# Nanobody design against a bacterial glycosyltransferase 2-like domain

The target is a bacterial glycosyltransferase 2-like domain-containing protein.

Target sequence: MKDKISIITANYNGLKYLEPLFNSLKNQTYQNFEIIFVDNNSSDGSVQFVEKKYPEIKVVQNKTNLGFAGGNNSALPYCDGEYVALINNDMVADPRWLEEMHNALIREKAAVVGAKILFYKPFVFLRFETNIFNP

Starting nanobody, numbered sequentially along the chain: QVQLVESGGGLVQVGGSLRLSCVVSGSLSDNSYMGWYRQAPGKRREMVADISYKGKTNYAGSVKGRFTISRDNAKKTSYLQMNNVKPEDTGVYYCRLVDGAAYWGQGTQVTVSS

Computed backbone of the complex, before any changes:
């Protein structure tokens, strides 16, 4: 069985971005993943939309806006994967995004791999895991 | 201090039924997930089932239709009803709580005999 990847996306009033994002994640060539959606106290119906349309997604509702770093950190306990991948809610992932990142982690024996999408201003953002060996 | 107390493990015949319980000390938030994981000898720990505070359930494919997870939020308890058990269901079953942090029980042995 392939390693499981936990995908975290933090959201604050980003309802319009969610369907394109989640559709791109469902189209990944690497399929052994789960999604944790962290809502930073949105008022635009984001949580209701995700709960209704994507019942398989884990939802974490923060009581205040913790920012993207705080939001992503609040999701870590809910992750079941061997690896964590972060993606901003306003991005559309390339179909091979997870596969290429997982291959890079294995090839480089690295704890952290990042990707940057420069042409559209969205950033793919990885949260560091603490399994880095050394010093 | 959050503690998880498991009960209900033991010996069960193939095709039989068993109910596991896990009681949580402390409060539970709307973000809590309660679940059950298992580990057979020589295998990785795997998810069996989990349930959100609002009652949304997820099951491993190998147990779907045979096992039912439920929770009683007032009693801070999750239940795993295991029906039509098979030899491959043998293993140590761990209760898990995620509520801002992840917590594990000590595990309870389930042994399916023919």
């Amino acid at each position: 069985m392939k390693d499981k990847i936990s995908i975290i996306t933090a959201n604050y009033n980003g309802l319009k971005y969610l369907e394109p994002l989640f559709n791109s994640l469902k189209n990944q060539t690497y399929q052994n993943f789960e999604i944790i959606f962290v809502d930073n106290n949105s008022s635009d119906g984001s949580v209701q939309f995700v709960e209704k349309k994507y019942p398989e997604i884990k939802v974490v509702q923060n009581k205040t806006n913790l920012g993207f770093a705080g939001g992503n950190n609040s999701a870590l306990p809910y992750c079941d994967g061997e690896y964590v991948a972060l993606i901003n809610n306003d991005m559309v992932a390339d179909p091979r995004w997870l596969e290429e990142m997982h291959n890079a982690l294995i090839r480089e024996k690295a704890a952290v791999v990042g990707a940057k999408i420069l042409f559209y201003k969205p950033f793919v953002f990885l949260r560091f895991e603490t399994n880095i060996f050394n010093p | 201090q959050v503690q998880l107390v498991e009960s209900g493990g033991g010996l069960v015949q193939v095709g039989g039924s068993l109910r596991l319980s896990c009681v949580v000390s402390g409060s539970l938030s709307d973000n809590s997930y309660m679940g059950w994981y298992r580990q057979a000898p020589g295998k990785r720990r795997e998810m069996v089932a989990d349930i959100s505070y609002k009652g949304k359930t997820n099951y491993a494919g190998s147990v779907k239709g045979r096992f039912t997870i439920s929770r009683d939020n007032a009693k801070k308890t999750s239940y795993l009803q295991m029906n039509n058990v098979k030899p491959e269901d043998t293993g140590v079953y761990y209760c898990r709580l995620v509520d801002g942090a992840a917590y594990w029980g000590q595990g309870t042995q389930v042994t399916v005999s023919s």

All structures and binding effects here are model predictions, and experiments might show otherwise.

## The CDR1 and CDR3 loops

Round 1 tests N31V in CDR1, which is predicted to impair binding severely. Binder N31 lies against target V60 and Q61 and hydrogen bonds to the Q61 backbone, while its own backbone bonds to target Y78. Valine cannot form a side-chain hydrogen bond, which may be why the variant has no reliable placement. The starting sequence remains the working design.

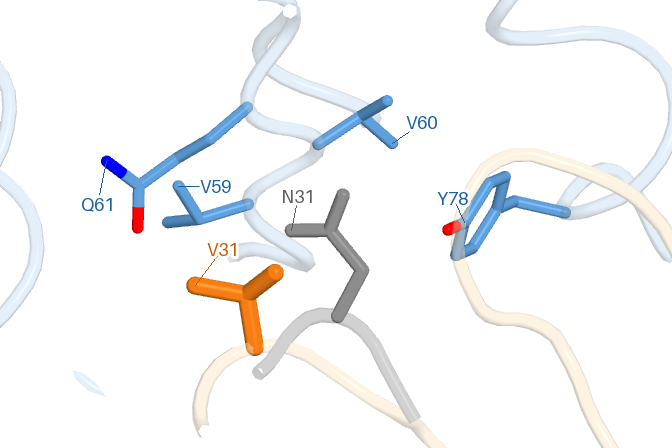
N31V beside target V59, V60, Q61 and Y78, with the old side chain in gray, the new one in orange and target residues in blue. Throughout, dashed lines are the polar contacts of just the one model drawn; only those that persist from model to model count as bonds in the text.

In round 2, N31T+A101M gives a large predicted loss and is dropped. Threonine is polar but may be too short to reach the target Q61 backbone, and methionine enlarges a CDR3 residue that only grazes target P77. The binding mode becomes uncertain, and the two effects cannot be separated.

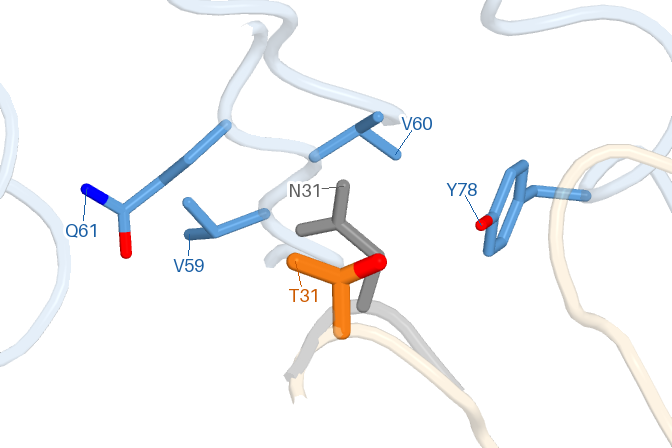
N31T near target V59, V60, Q61 and Y78, with the variant laid onto the earlier design's pose.

A101L, in round 3, is computed to be strongly unfavorable and is not kept. Leucine might have extended the alanine's marginal contact with target P77, but no dependable complex emerges. There may be little room for a larger side chain here.

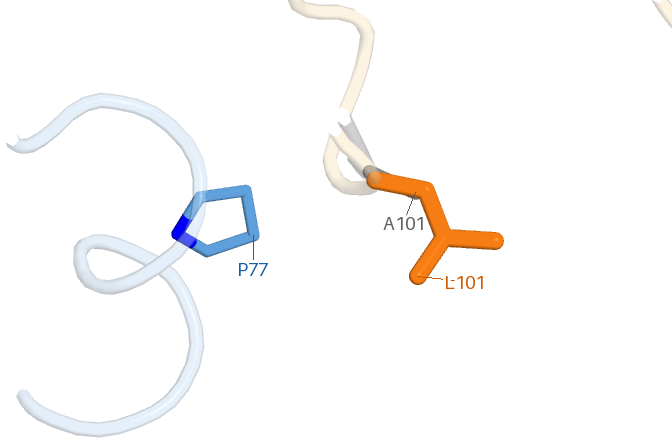
A101L near target P77, with the variant superimposed on the earlier design's pose.

Round 4 combines Y33Q+D99G, and the pair is predicted to diminish binding sharply. Binder Y33 rests on target K58 and Y78, whereas binder D99 only brushes Y78. Glutamine removes an aromatic packing surface and glycine may loosen CDR3, so either could account for the unresolved pose. Both are discarded.

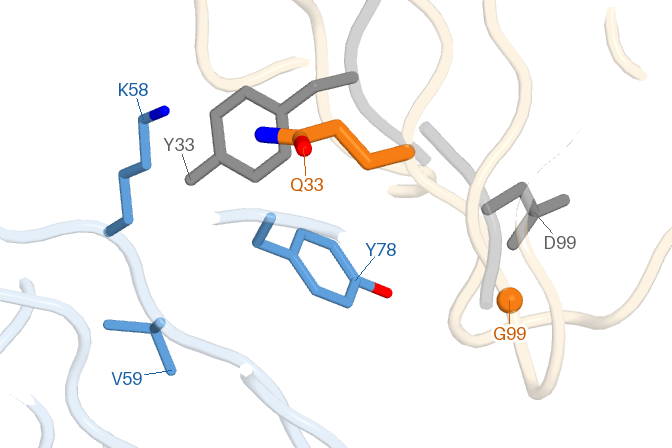
Y33Q+D99G with target K58, V59 and Y78.

For K54N+A101L, in round 5, the result is a large predicted loss, and the working design is unchanged. Asparagine lacks the charge that lets binder K54, in CDR2, form a salt bridge with target E51. However, A101L alone already leaves the pose similarly uncertain, so little can be concluded about K54N.

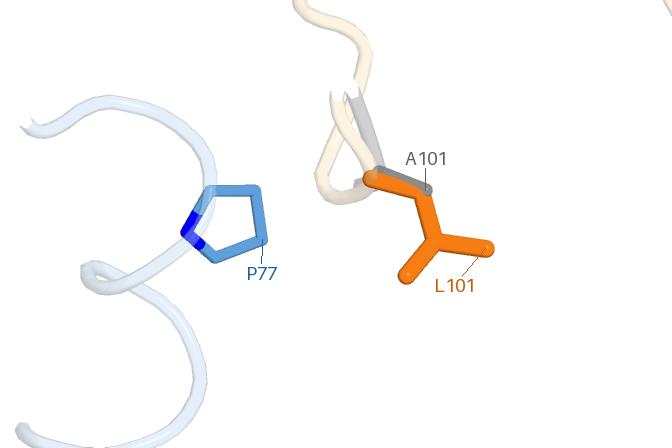
A101L beside target P77, with the variant placed on the earlier design's pose.

Round 6 introduces A101W, which is predicted to be deleterious. The light touch of binder A101 on target P77 again gives way to an ill-defined complex, and alanine stays. Both single replacements suggest that this site prefers a small residue, although size does not explain why tryptophan fares less badly than leucine.

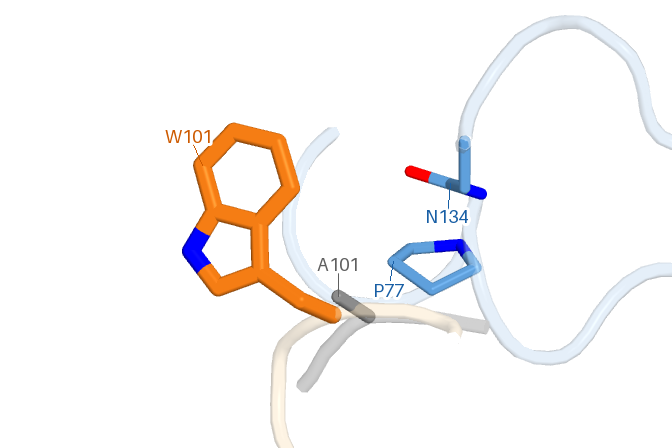
A101W with target P77 and N134.

## CDR2 and the neighboring CDR1 contacts

D50Y+K54R, the CDR2 pair of round 7, is predicted to improve binding and is carried into the working design. Binder D50 sits close to the like-charged target D80, and tyrosine removes that pairing while packing against target K58. Binder R54 preserves the salt bridge to target E51. Elsewhere, binder K56 loses its packing on target P55 and its hydrogen bond to that residue's backbone. Relief of repulsion and the new ring contact are plausible reasons for the gain, but neither edit is tested alone.

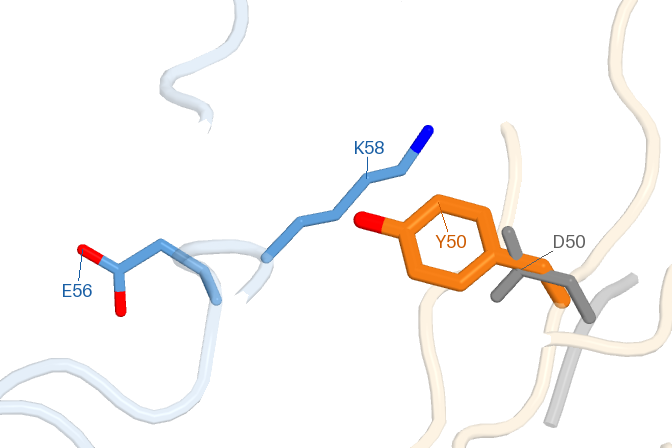
D50Y with target E56 and K58.

Round 8 brings N31H+D99N, a large predicted loss that is not adopted. Histidine can donate a hydrogen bond, but its ring may not fit where binder N31 meets target V60 and the Q61 backbone. D99N removes a charge at the fringe of target Y78. No trustworthy pose results, and although the edits are confounded, every variant lacking N31 has now fared poorly.

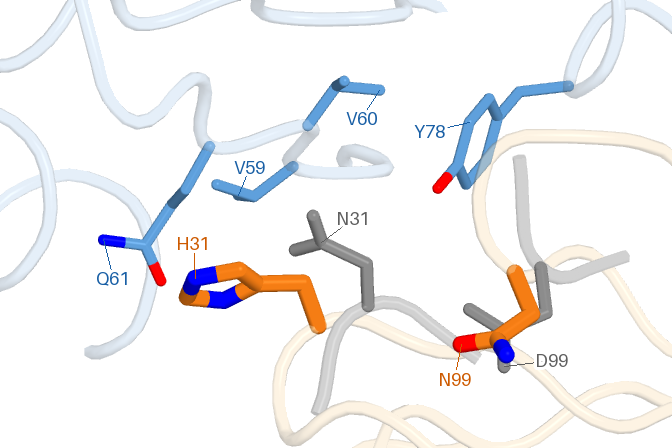
N31H+D99N with target V59, V60, Q61 and Y78.

In round 9, Y33L is computed to be unfavorable, so tyrosine is retained. In the working design, binder Y33 packs on target K58 and Y78 and also hydrogen bonds to the target V59 backbone. Leucine keeps the packing but cannot make that bond, suggesting that hydrophobic contact alone is insufficient. A salt bridge between binder framework R44 and target D3 disappears as well.

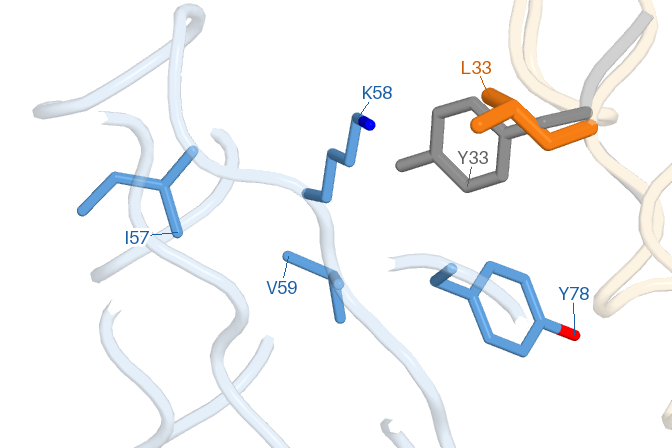
Y33L with target I57, K58, V59 and Y78.

Y33W, in round 10, is predicted to impair binding greatly and is set aside. The side chain is still aromatic, yet the model no longer settles on a binding mode. Tryptophan is wider and carries its donor in a different place, so it probably cannot both fit against target K58 and Y78 and reach the V59 backbone.

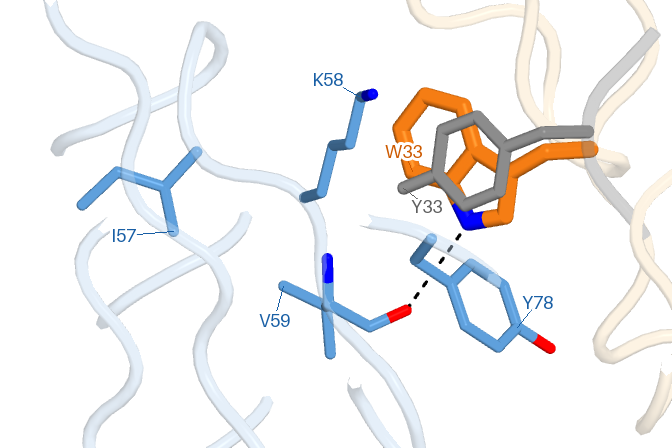
Y33W beside target I57, K58, V59 and Y78.

## The surface around target K58, Y78 and D80

Round 11 reverses a CDR3 charge with R96E, giving a predicted loss. Binder R96 forms a salt bridge with target D80, whereas glutamate makes no persistent contact with the target. An acid is presumably a poor neighbor for D80, and arginine is kept.

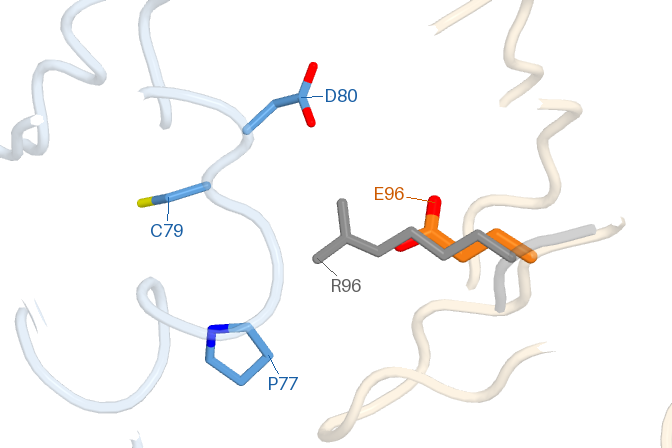
R96E with target P77, C79 and D80.

With Y50K, round 12 is predicted to diminish binding substantially, and the working design stands. The packing of binder Y50 on target K58 is replaced by an uncertain pose. Lysine might suit the nearby target D80, but it lacks the ring and would bring a positive charge toward K58. A neutral side chain may be best between these opposite charges.

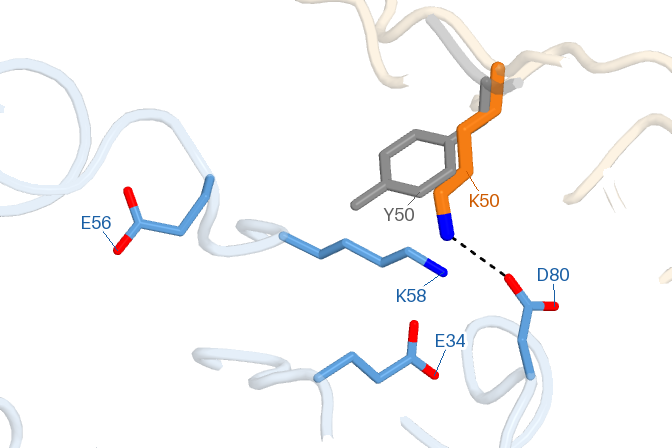
Y50K with target E34, E56, K58 and D80.

Round 13 tests Y33Q alone, which is predicted to be highly deleterious and is rejected. Binder Y33's contacts with target K58, V59 and Y78 give way to a complex that cannot be placed reliably. This edit could therefore have been enough to cause the loss in round 4. Together, glutamine, leucine and tryptophan suggest that the site needs both tyrosine's ring shape and its hydroxyl.

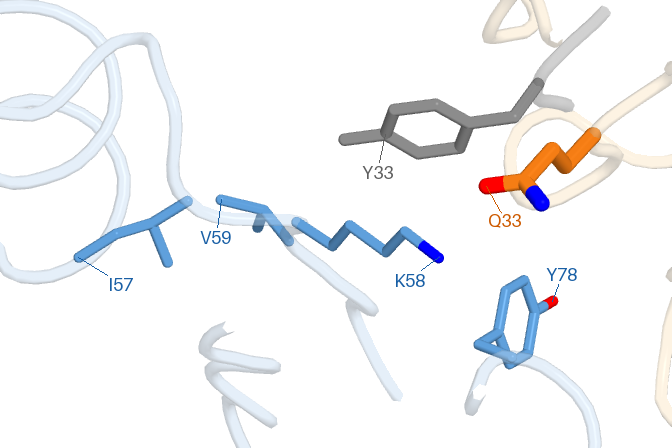
Y33Q with target I57, K58, V59 and Y78.

V98I, a CDR3 edit in round 14, is computed to be unfavorable and is not carried forward. Isoleucine lies against target P77 and Y78 just as valine does, and gains no new partner. The contacts do not explain the loss.

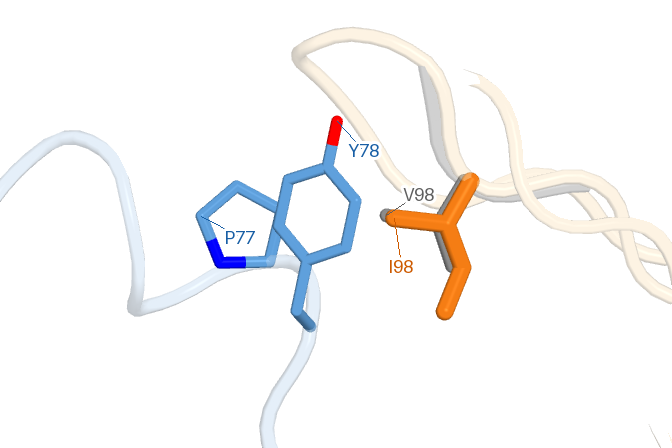
V98I with target P77 and Y78.

## The CDR2 and CDR3 side chains at positions 56 and 98

In round 15, K56F is predicted to boost binding and joins the working design. Since round 7, binder K56 has made only glancing contact with target E51 and P55. Phenylalanine packs against both. Proline and the aliphatic part of glutamate offer a surface that probably suits a flat ring better than a flexible, charged chain.

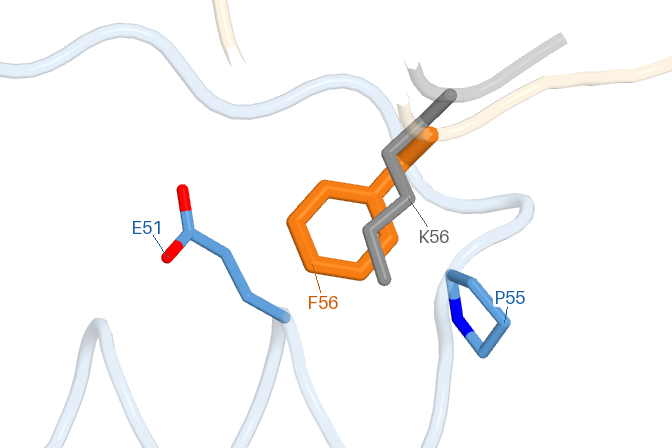
K56F with target E51 and P55.

Round 16 tests V98W, a predicted gain that is also kept. Binder V98 packs on target P77 and Y78. Tryptophan retains Y78, trades P77 for target K58 and D80, and hydrogen bonds to D80, while binder framework Y37 stops packing on D80. Given the isoleucine result, the benefit likely comes from the indole's reach and its NH donor rather than from simply adding hydrophobic bulk.

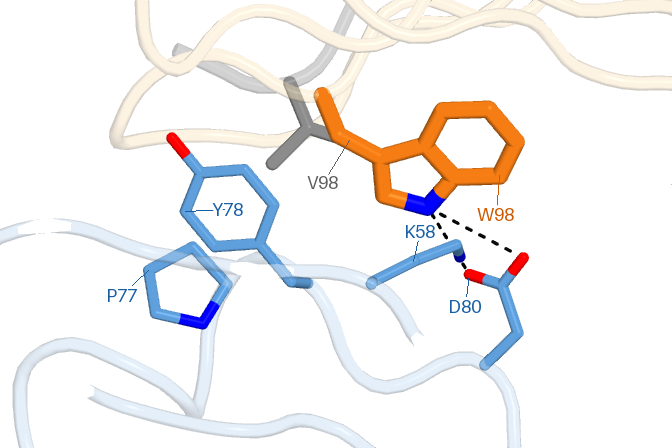
V98W with target K58, P77, Y78 and D80.

F56Y, in round 17, is predicted to be neutral, and phenylalanine stays. Binder F56 now lies against target E51, K52 and P55, and tyrosine keeps the E51 and P55 contacts. Its hydroxyl finds no partner on the target, so the ring appears to be what matters.

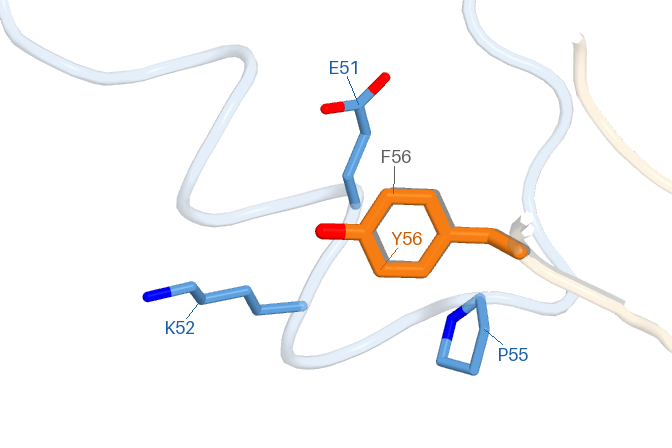
F56Y with target E51, K52 and P55.

## The complete interface

The best design overall carries D50Y+K54R+K56F+V98W. It is predicted to bind far better than the starting nanobody, and its interface is modelled with confidence.

Final sequence: QVQLVESGGGLVQVGGSLRLSCVVSGSLSDNSYMGWYRQAPGKRREMVAYISYRGFTNYAGSVKGRFTISRDNAKKTSYLQMNNVKPEDTGVYYCRLWDGAAYWGQGTQVTVSS

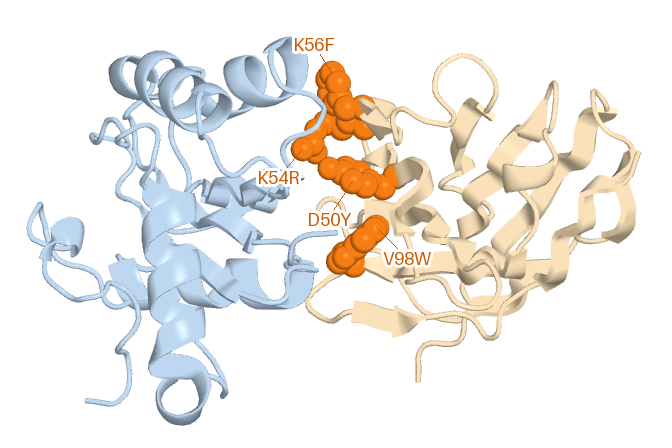
The whole final complex, with the target in pale blue, the binder in pale orange and the side chains that differ from the start as orange spheres.

## What this target wants from a binder

The predictions favor a closely fitted CDR1 against the target's K58 to Q61 strand and Y78. Binder position 31 prefers asparagine, which hydrogen bonds to the Q61 backbone. Position 33 prefers tyrosine, which packs on K58 and Y78 and bonds to the V59 backbone.

In CDR2, they favor a neutral aromatic residue at position 50, where tyrosine packs on target K58 and, in the final complex, bonds to the target E56 backbone. Phenylalanine or tyrosine at position 56 covers target E51 and P55. Arginine at position 54 pairs with target E51, though its advantage over lysine is not established.

In CDR3, they favor a positive charge at position 96 and tryptophan at position 98, both engaging target D80. Untested binder residues complete the modelled interface: Y37 hydrogen bonds to target D80, R44 meets target M1 and D3, N58 packs on target E56, and the G100 backbone bonds to target Y78.

The predictions argue against replacing binder N31 or Y33, enlarging A101, or putting isoleucine at position 98. They also disfavor an acid facing target D80 and a lysine at position 50, beside target K58.